# Substitutions in a nanobody against a Micromonospora acyl carrier protein

The target is an acyl carrier protein from Micromonospora: MSSRLVRLVADVLALPVDQVDAQTGPATTAAWVSLRHLQIVAAVEDTYGIAITPREIRAVRSVADLRELLARRGIEE

The starting nanobody is: QLQLVESGGGLVQAGGSMRLSCAASRNIIDFRIGWHRQAPGKQRELVAKIFGDRTTYADSVKGRFTISRDNTKNTVYLQMNSLKVEDTAVYYCAALDYGEIQEYWGQGTQVTVSS

The two are predicted to dock like this:
């Protein structure tokens, strides 16, 4: 079963959930353009009730990076 | 550039209400705006945020606090009801411009809840 984070990213990218994994990011996925990057950030913030910092927004390069920033806030994915 | 100025803090008895204001130096319609607080000896925490029509609250304040904005006055509010001693903190307004990936902070306003 895919995680909530994976489903969220897949929804924003308009991709089948089975095409999104930990390595999915702007460099590996054509759908992950600049606008979608910001939409993913906002969706993560809303879904998990957090505020992502400018440094974190710039540092995200994959779903794994999103999982890590959630973990820093005590949120398990 | 964006300047944020918080106001409305002060001393209030437990069970009371208070409204904080965050006045912005220009239009903030496209910003994510948040209220954060920092109690003595604690890390700063998100209290509430608003972006577009969507609002989010920390679990500790749900049902008691309401964030809202008046875009004609470039002002964001935090209505705090049923205040508890645990709500005592410096409250900060923060704004994130997603387009420039830039965050702005106010100087903070003290809220003290006495029992």

Numbering is sequential along each chain and follows no antibody scheme. All structures, and every judgment of whether a substitution strengthens, weakens or preserves binding, are computed rather than measured.

The site on the target has three parts: a helix bearing L38, V41, A42 and the acidic pair E45 and D46, a loop from G49 to I52, and a helical stretch with P54, I57 and R58. The nanobody meets the acidic helix with R32 of CDR1, K49 and R54 of CDR2, and Y98 of CDR3. Its framework L46 and CDR2 T56 lie against the loop, while L96, I101 and E103 of CDR3 gather around target P54. Each mutant is made from, and compared with, the current lead, which at first is the starting nanobody.

## E103V

E103V, in CDR3, is predicted to be very harmful. The glutamate rests against target P54, and with valine the nanobody can no longer be placed reliably on the target. A hydrophobic residue might seem a natural partner for proline, so that contact alone does not explain the loss. Glutamate's reach or charge may matter.

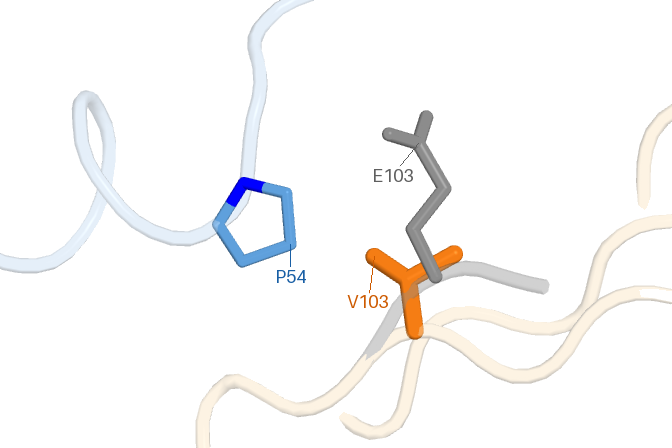
E103V beside target P54, with the old side chain in gray, the new one in orange and the target in blue. The close-ups each come from a single predicted structure, whose polar contacts are dashed; the discussion ignores those that don't recur across predictions.

## F31D

The CDR1 mutant F31D is expected to be a weaker binder. Neither residue makes a consistent contact with the target, yet nanobody Y98 loses its packing against target E45. The effect is presumably indirect, with the phenylalanine perhaps helping to support the binding loops.

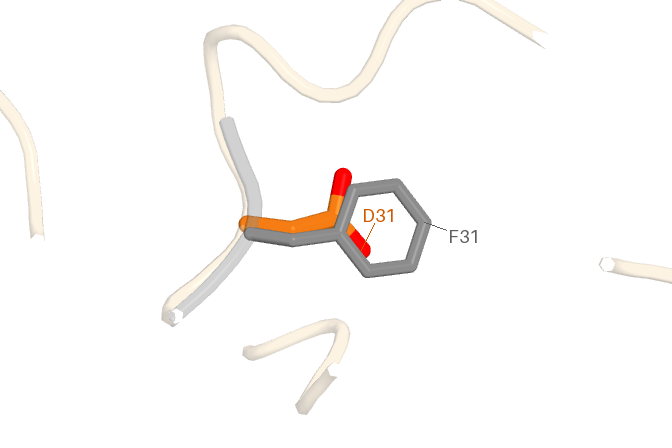
F31D, with no target residue near enough to be drawn.

## K49L

K49L, in CDR2, is predicted to diminish binding sharply. The lysine forms a salt bridge with target D46, donates a hydrogen bond to the E45 backbone and lies along E45 and I50. The mutant yields no convincing complex. Leucine can mimic the lysine's hydrocarbon stem but has no charged tip, which is probably what this acidic patch needs.

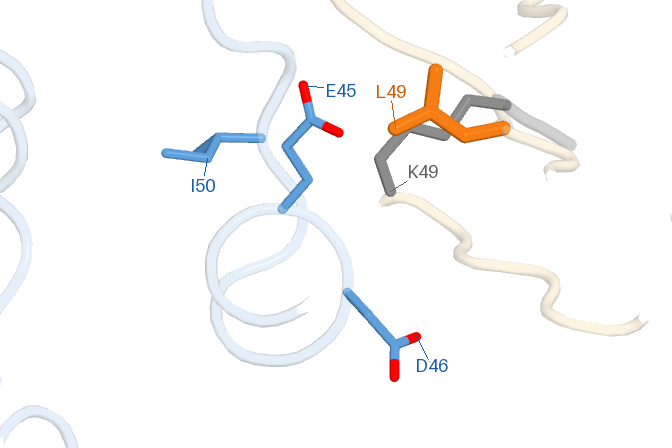
K49L with target E45, D46 and I50.

## I101W

With I101W in CDR3, the nanobody is predicted to bind far more weakly. The isoleucine nestles against target P54, I57 and R58, and its backbone hydrogen-bonds to R58. Tryptophan leaves the binding mode undefined, possibly because the indole is too bulky for this spot.

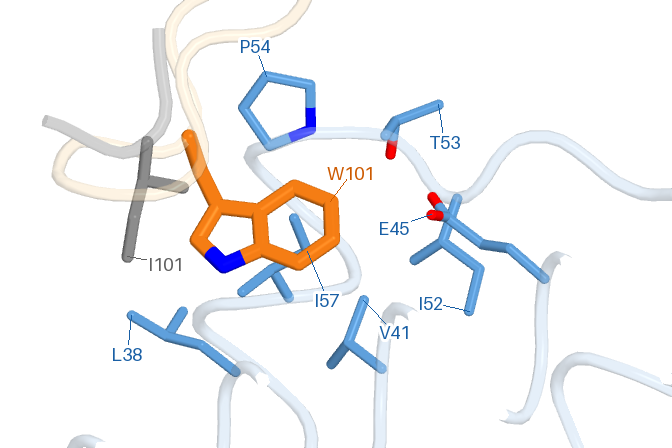
I101W laid onto the earlier design's pose, among target L38, V41, E45, I52, T53, P54 and I57.

## F51R

F51R, in CDR2, is predicted to boost binding greatly. The phenylalanine only grazes target A42, whereas arginine packs against it and forms a salt bridge with D46. Nanobody R54 gives up its packing on D46 but keeps its own salt bridge. The gain likely comes from replacing an underused ring with a side chain that suits both the alanine's methyl group and the nearby carboxylate. This mutant becomes the current lead.

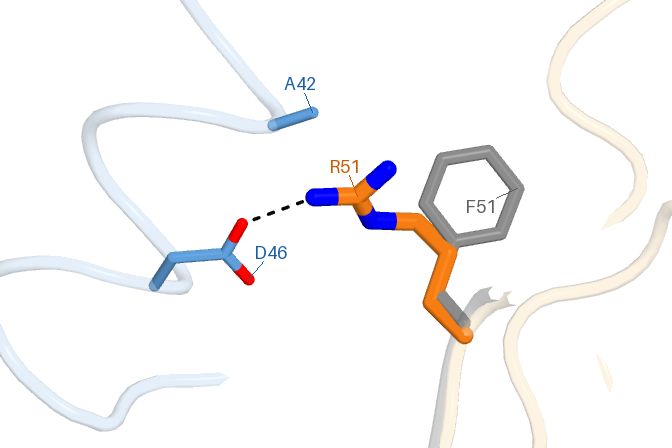
F51R with target A42 and D46.

## R32M

On the F51R background, R32M is predicted to be very harmful. This CDR1 arginine links the target's helix and loop: it packs against E45 and A51, pairs with the charge of E45 and hydrogen-bonds to the I52 backbone. Methionine gives no dependable placement, suggesting that a long side chain is not enough without those polar interactions.

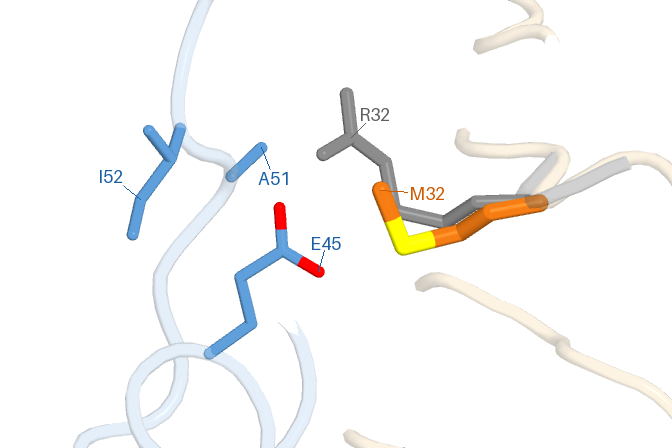
R32M superimposed on the earlier design's pose, with target E45, A51 and I52.

## R51L

The R51L mutant is expected to be a much weaker binder than the current lead. Arginine's packing on target A42 and salt bridge to D46 give way to a complex too uncertain to interpret. Leucine is neutral and shorter, so it probably replaces neither interaction well.

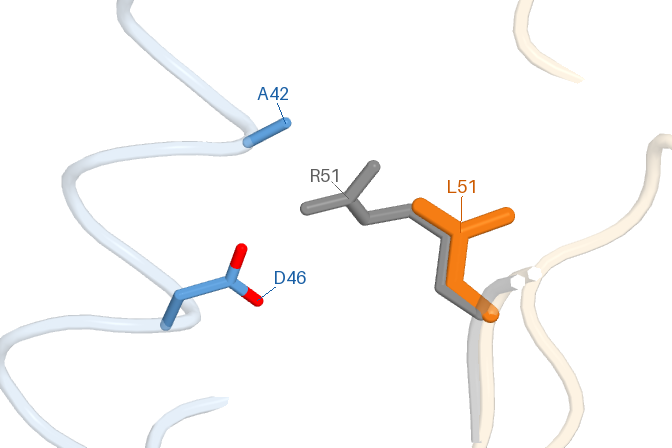
R51L laid onto the earlier design's pose, next to target A42 and D46.

## I101Q

I101Q is predicted to diminish binding. Glutamine keeps the backbone hydrogen bond to target R58 and still touches I57, but no longer packs against P54 or R58. A flexible polar side chain seems to cover this largely nonpolar surface less well than isoleucine does.

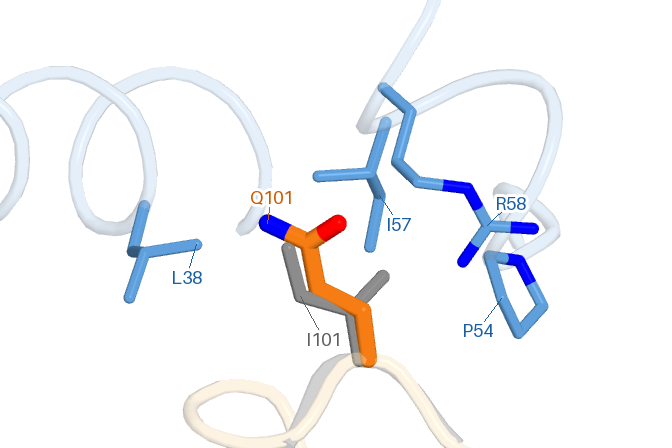
I101Q with target L38, P54, I57 and R58.

## R54F

R54F, in CDR2, is predicted to be harmless, leaving binding about the same. The salt bridge to target D46 is exchanged for ring packing on that residue, and nanobody Y98 picks up contact with target A42. The charge may be dispensable because nanobody K49 and R51 already pair with D46. With no clear gain, the current lead keeps R54.

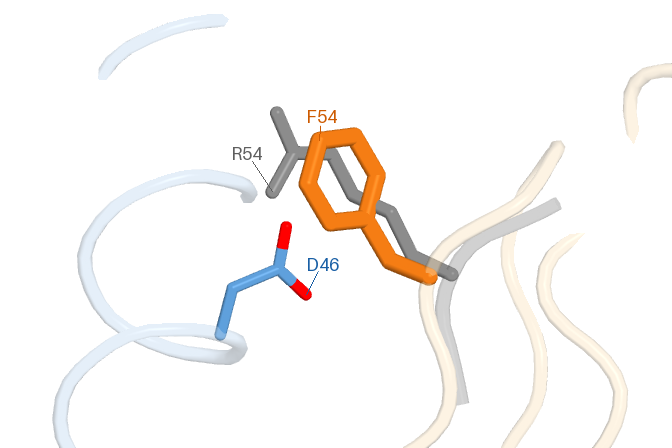
R54F beside target D46.

## R51Y

The R51Y mutant is predicted to bind more weakly. Tyrosine loses the salt bridge to target D46 and merely brushes A42, much as the original phenylalanine does. This supports the idea that arginine's advantage lies in its charge and reach, which a ring with a hydroxyl does not reproduce.

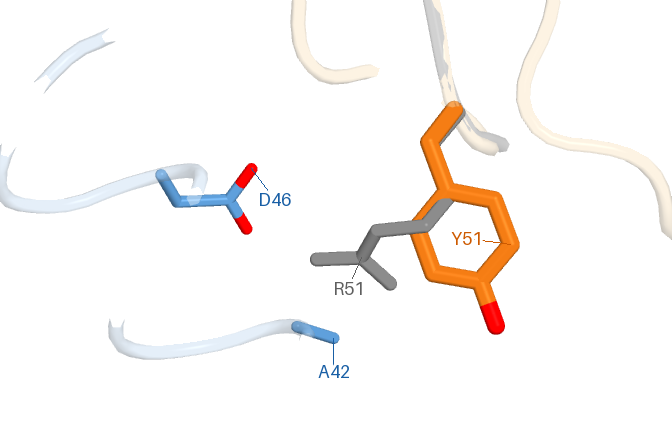
R51Y with target A42 and D46.

## E103S

E103S is predicted to diminish binding severely. Where glutamate leans on target P54, serine leaves the nanobody without a well-defined position. A small polar residue thus fares as poorly as valine. Both are shorter than glutamate and uncharged, so these mutants cannot separate length from charge.

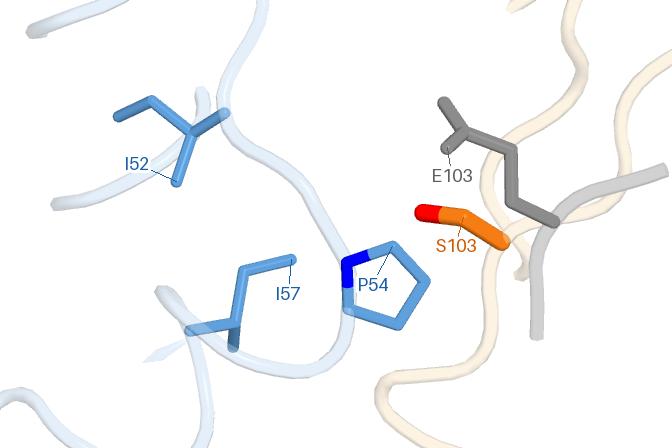
E103S near target I52, P54 and I57.

## Y98R

Y98R, in CDR3, is predicted to be very harmful. The tyrosine both packs against target E45 and hydrogen-bonds to it. Arginine could in principle pair with that glutamate, but no credible complex emerges. Nanobody R32 already engages E45, so another cation may crowd it while sacrificing the fit of the ring.

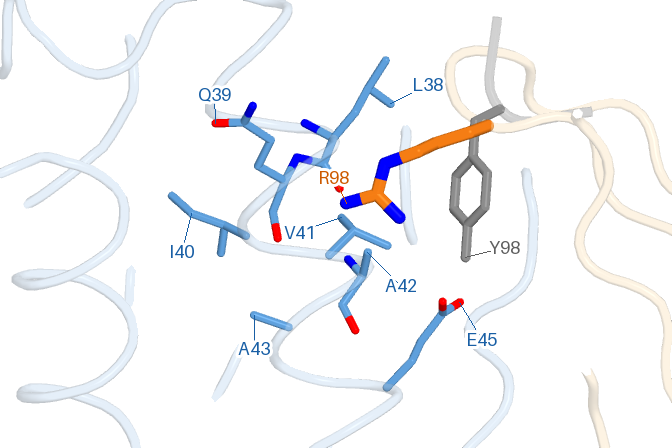
Y98R laid onto the earlier design's pose, facing target L38 through A43 and E45.

## L96I

The CDR3 mutant L96I is expected to be a far weaker binder. In the current lead, leucine touches target P54 and I57, while isoleucine retains only P54. The two residues are isomers, which points to shape: branching closer to the backbone may keep the side chain from reaching I57.

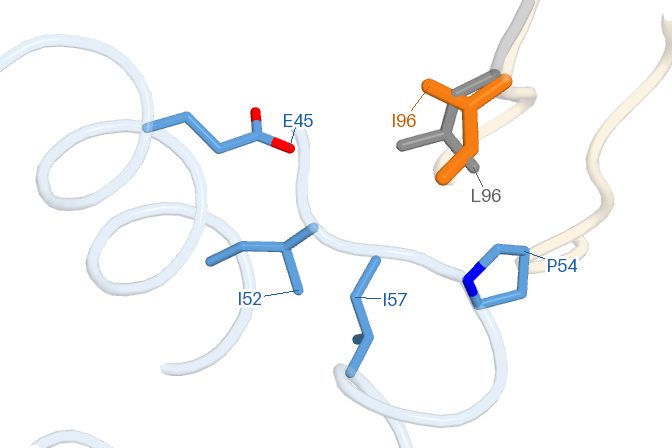
L96I with target E45, I52, P54 and I57.

## R32K

With R32K, the nanobody is predicted to bind much more weakly. The positive charge survives, yet the mutant has no reliable docking geometry. Arginine's broad guanidinium group can engage the target's E45 carboxylate and I52 backbone together, an arrangement that lysine's compact amino group probably cannot match.

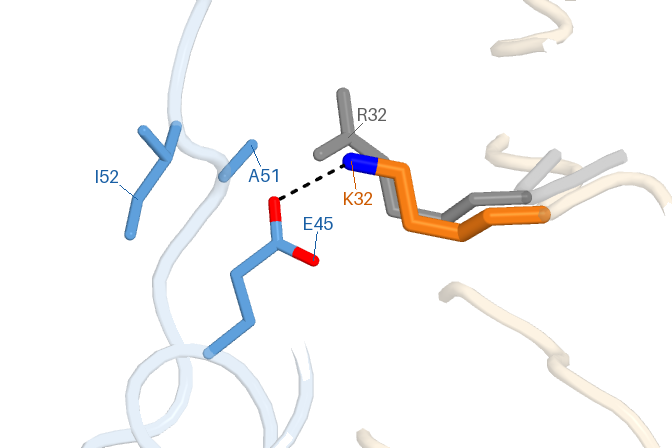
R32K with target E45, A51 and I52.

## Y98V

Y98V is predicted to diminish binding greatly. Valine cannot make the tyrosine's side-chain hydrogen bond to target E45 and offers much less surface for packing, and the mutant's placement is uncertain. Together with Y98R, this suggests that the position depends on the ring, its hydroxyl or both.

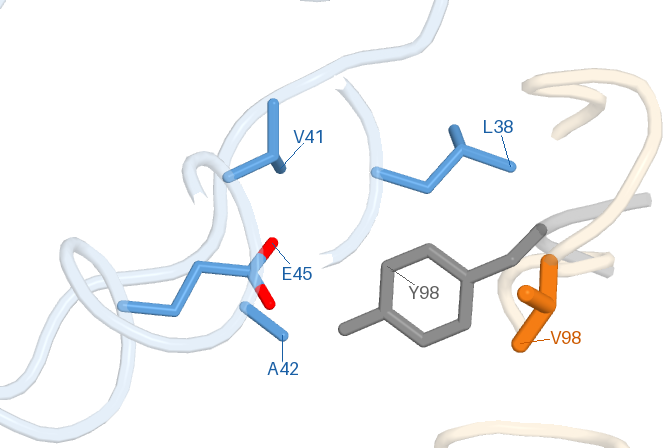
Y98V superimposed on the earlier design's pose, with target L38, V41, A42 and E45.

## R32S

R32S is predicted to be strongly harmful. Serine maintains none of the arginine's contacts with target E45, A51 and I52. Elsewhere, nanobody K49 loses its hydrogen bond to the E45 backbone and R51 loses its packing on target A42, although Y98 gains contact with A42. R32 therefore appears to help seat CDR2 as well as making its own interactions.

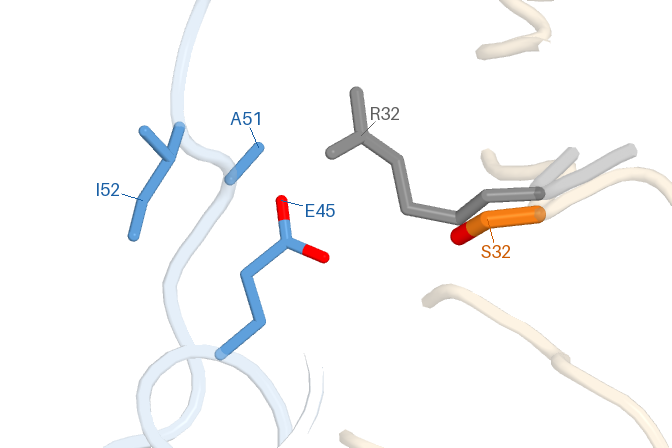
R32S with target E45, A51 and I52.

## Q102K

Q102K, in CDR3, is predicted to be harmless but brings no clear benefit. Glutamine and lysine both only skim target P54, so the side chain probably lies too far toward the edge of the interface to matter much. The current lead keeps Q102.

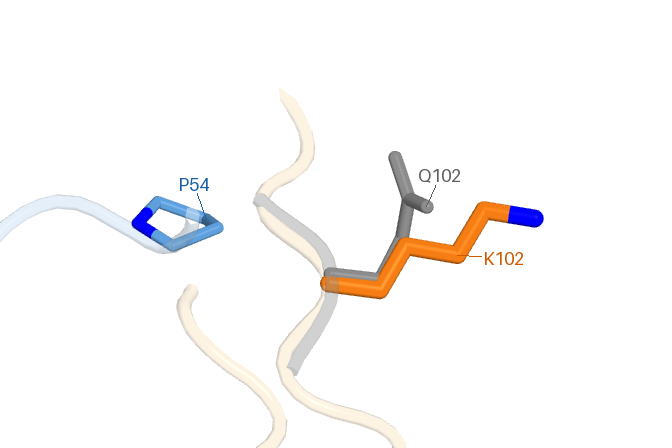
Q102K near target P54.

## I101E

The I101E mutant is expected to be a much weaker binder. Glutamate preserves packing on target I57 and R58 and the backbone hydrogen bond to R58, but loses P54, while nanobody Y98 gains contact with target L38. No salt bridge to R58 appears. The cost of placing an unpaired charge against a nonpolar patch may explain why glutamate does more harm than glutamine.

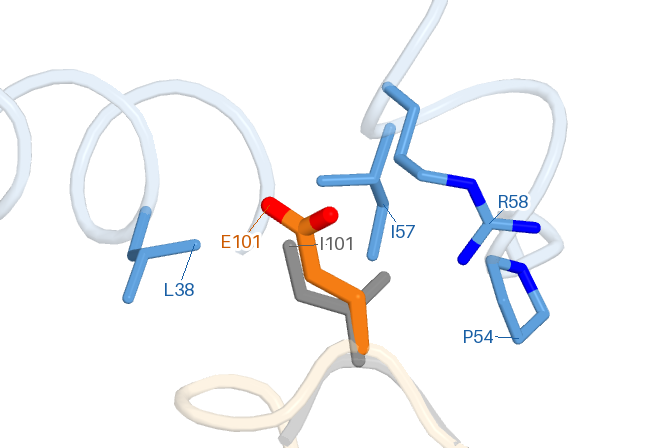
I101E with target L38, P54, I57 and R58.

## T56N

T56N, in CDR2, is predicted to be helpful. Threonine simply rests on target G49, whereas asparagine keeps that contact and adds a hydrogen bond to the D46 backbone. Packing also extends nearby, with nanobody K49 meeting target G49, R54 meeting D46 and Y98 meeting A42. The longer amide seems to reach a backbone group that threonine misses, perhaps settling CDR2 against the end of the helix. This mutant becomes the current lead.

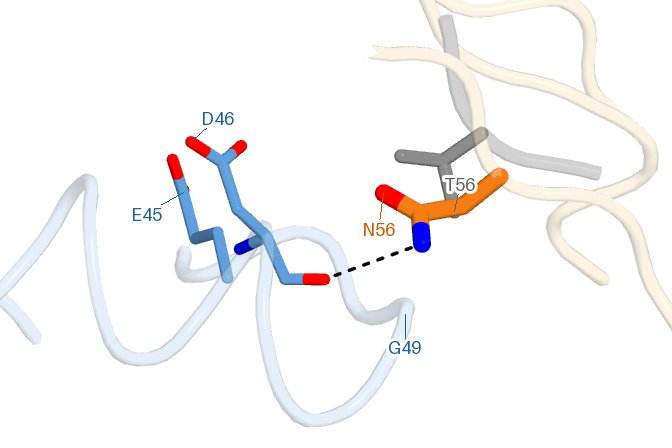
T56N with target E45, D46 and G49.

## F51R+T56N and what the target asks of a binder

The best design of the series is F51R+T56N. Its interface is modelled with confidence, and it is predicted to bind far more tightly than the starting nanobody.

Its sequence is: QLQLVESGGGLVQAGGSMRLSCAASRNIIDFRIGWHRQAPGKQRELVAKIRGDRTNYADSVKGRFTISRDNTKNTVYLQMNSLKVEDTAVYYCAALDYGEIQEYWGQGTQVTVSS

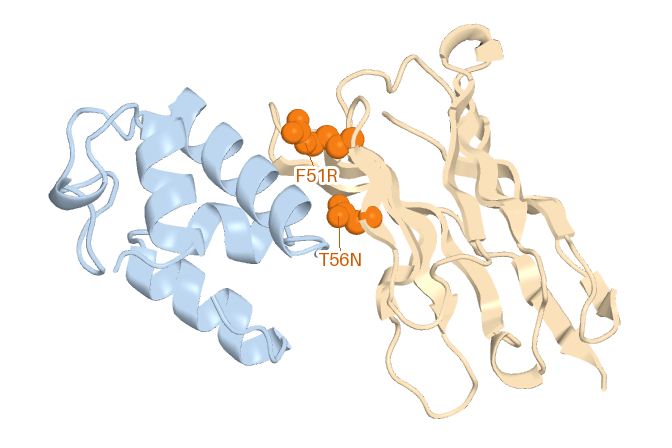
The whole F51R+T56N complex, with the target in pale blue, the nanobody in pale orange and the substituted side chains as orange spheres.

Against the target's acidic helix, the predictions favor precisely placed cations and hydrogen-bond donors. Target E45 is best served by arginine at nanobody position 32, which also holds the I52 backbone, and by tyrosine at 98. Target D46 is best met by lysine at 49 and arginine at 51, with asparagine at 56 bonding to its backbone. Positive charge alone is not rewarded, since lysine at 32 and arginine at 98 are both predicted to be very harmful.

Around target P54 and I57, the predictions favor aliphatic side chains of a particular shape: leucine at nanobody position 96 and isoleucine at 101. They also favor keeping nanobody E103 and F31, although direct contacts do not fully explain either. Framework L46 lies on target I50 and A51, but its importance is untested. Nanobody positions 54 and 102 each tolerate the substitution tried there.

The changes predicted to be worth avoiding are neutral replacements for the cations at 32, 49 and 51, short side chains at 98 and 103, altered branching at 96, and bulky, polar or acidic residues at 101.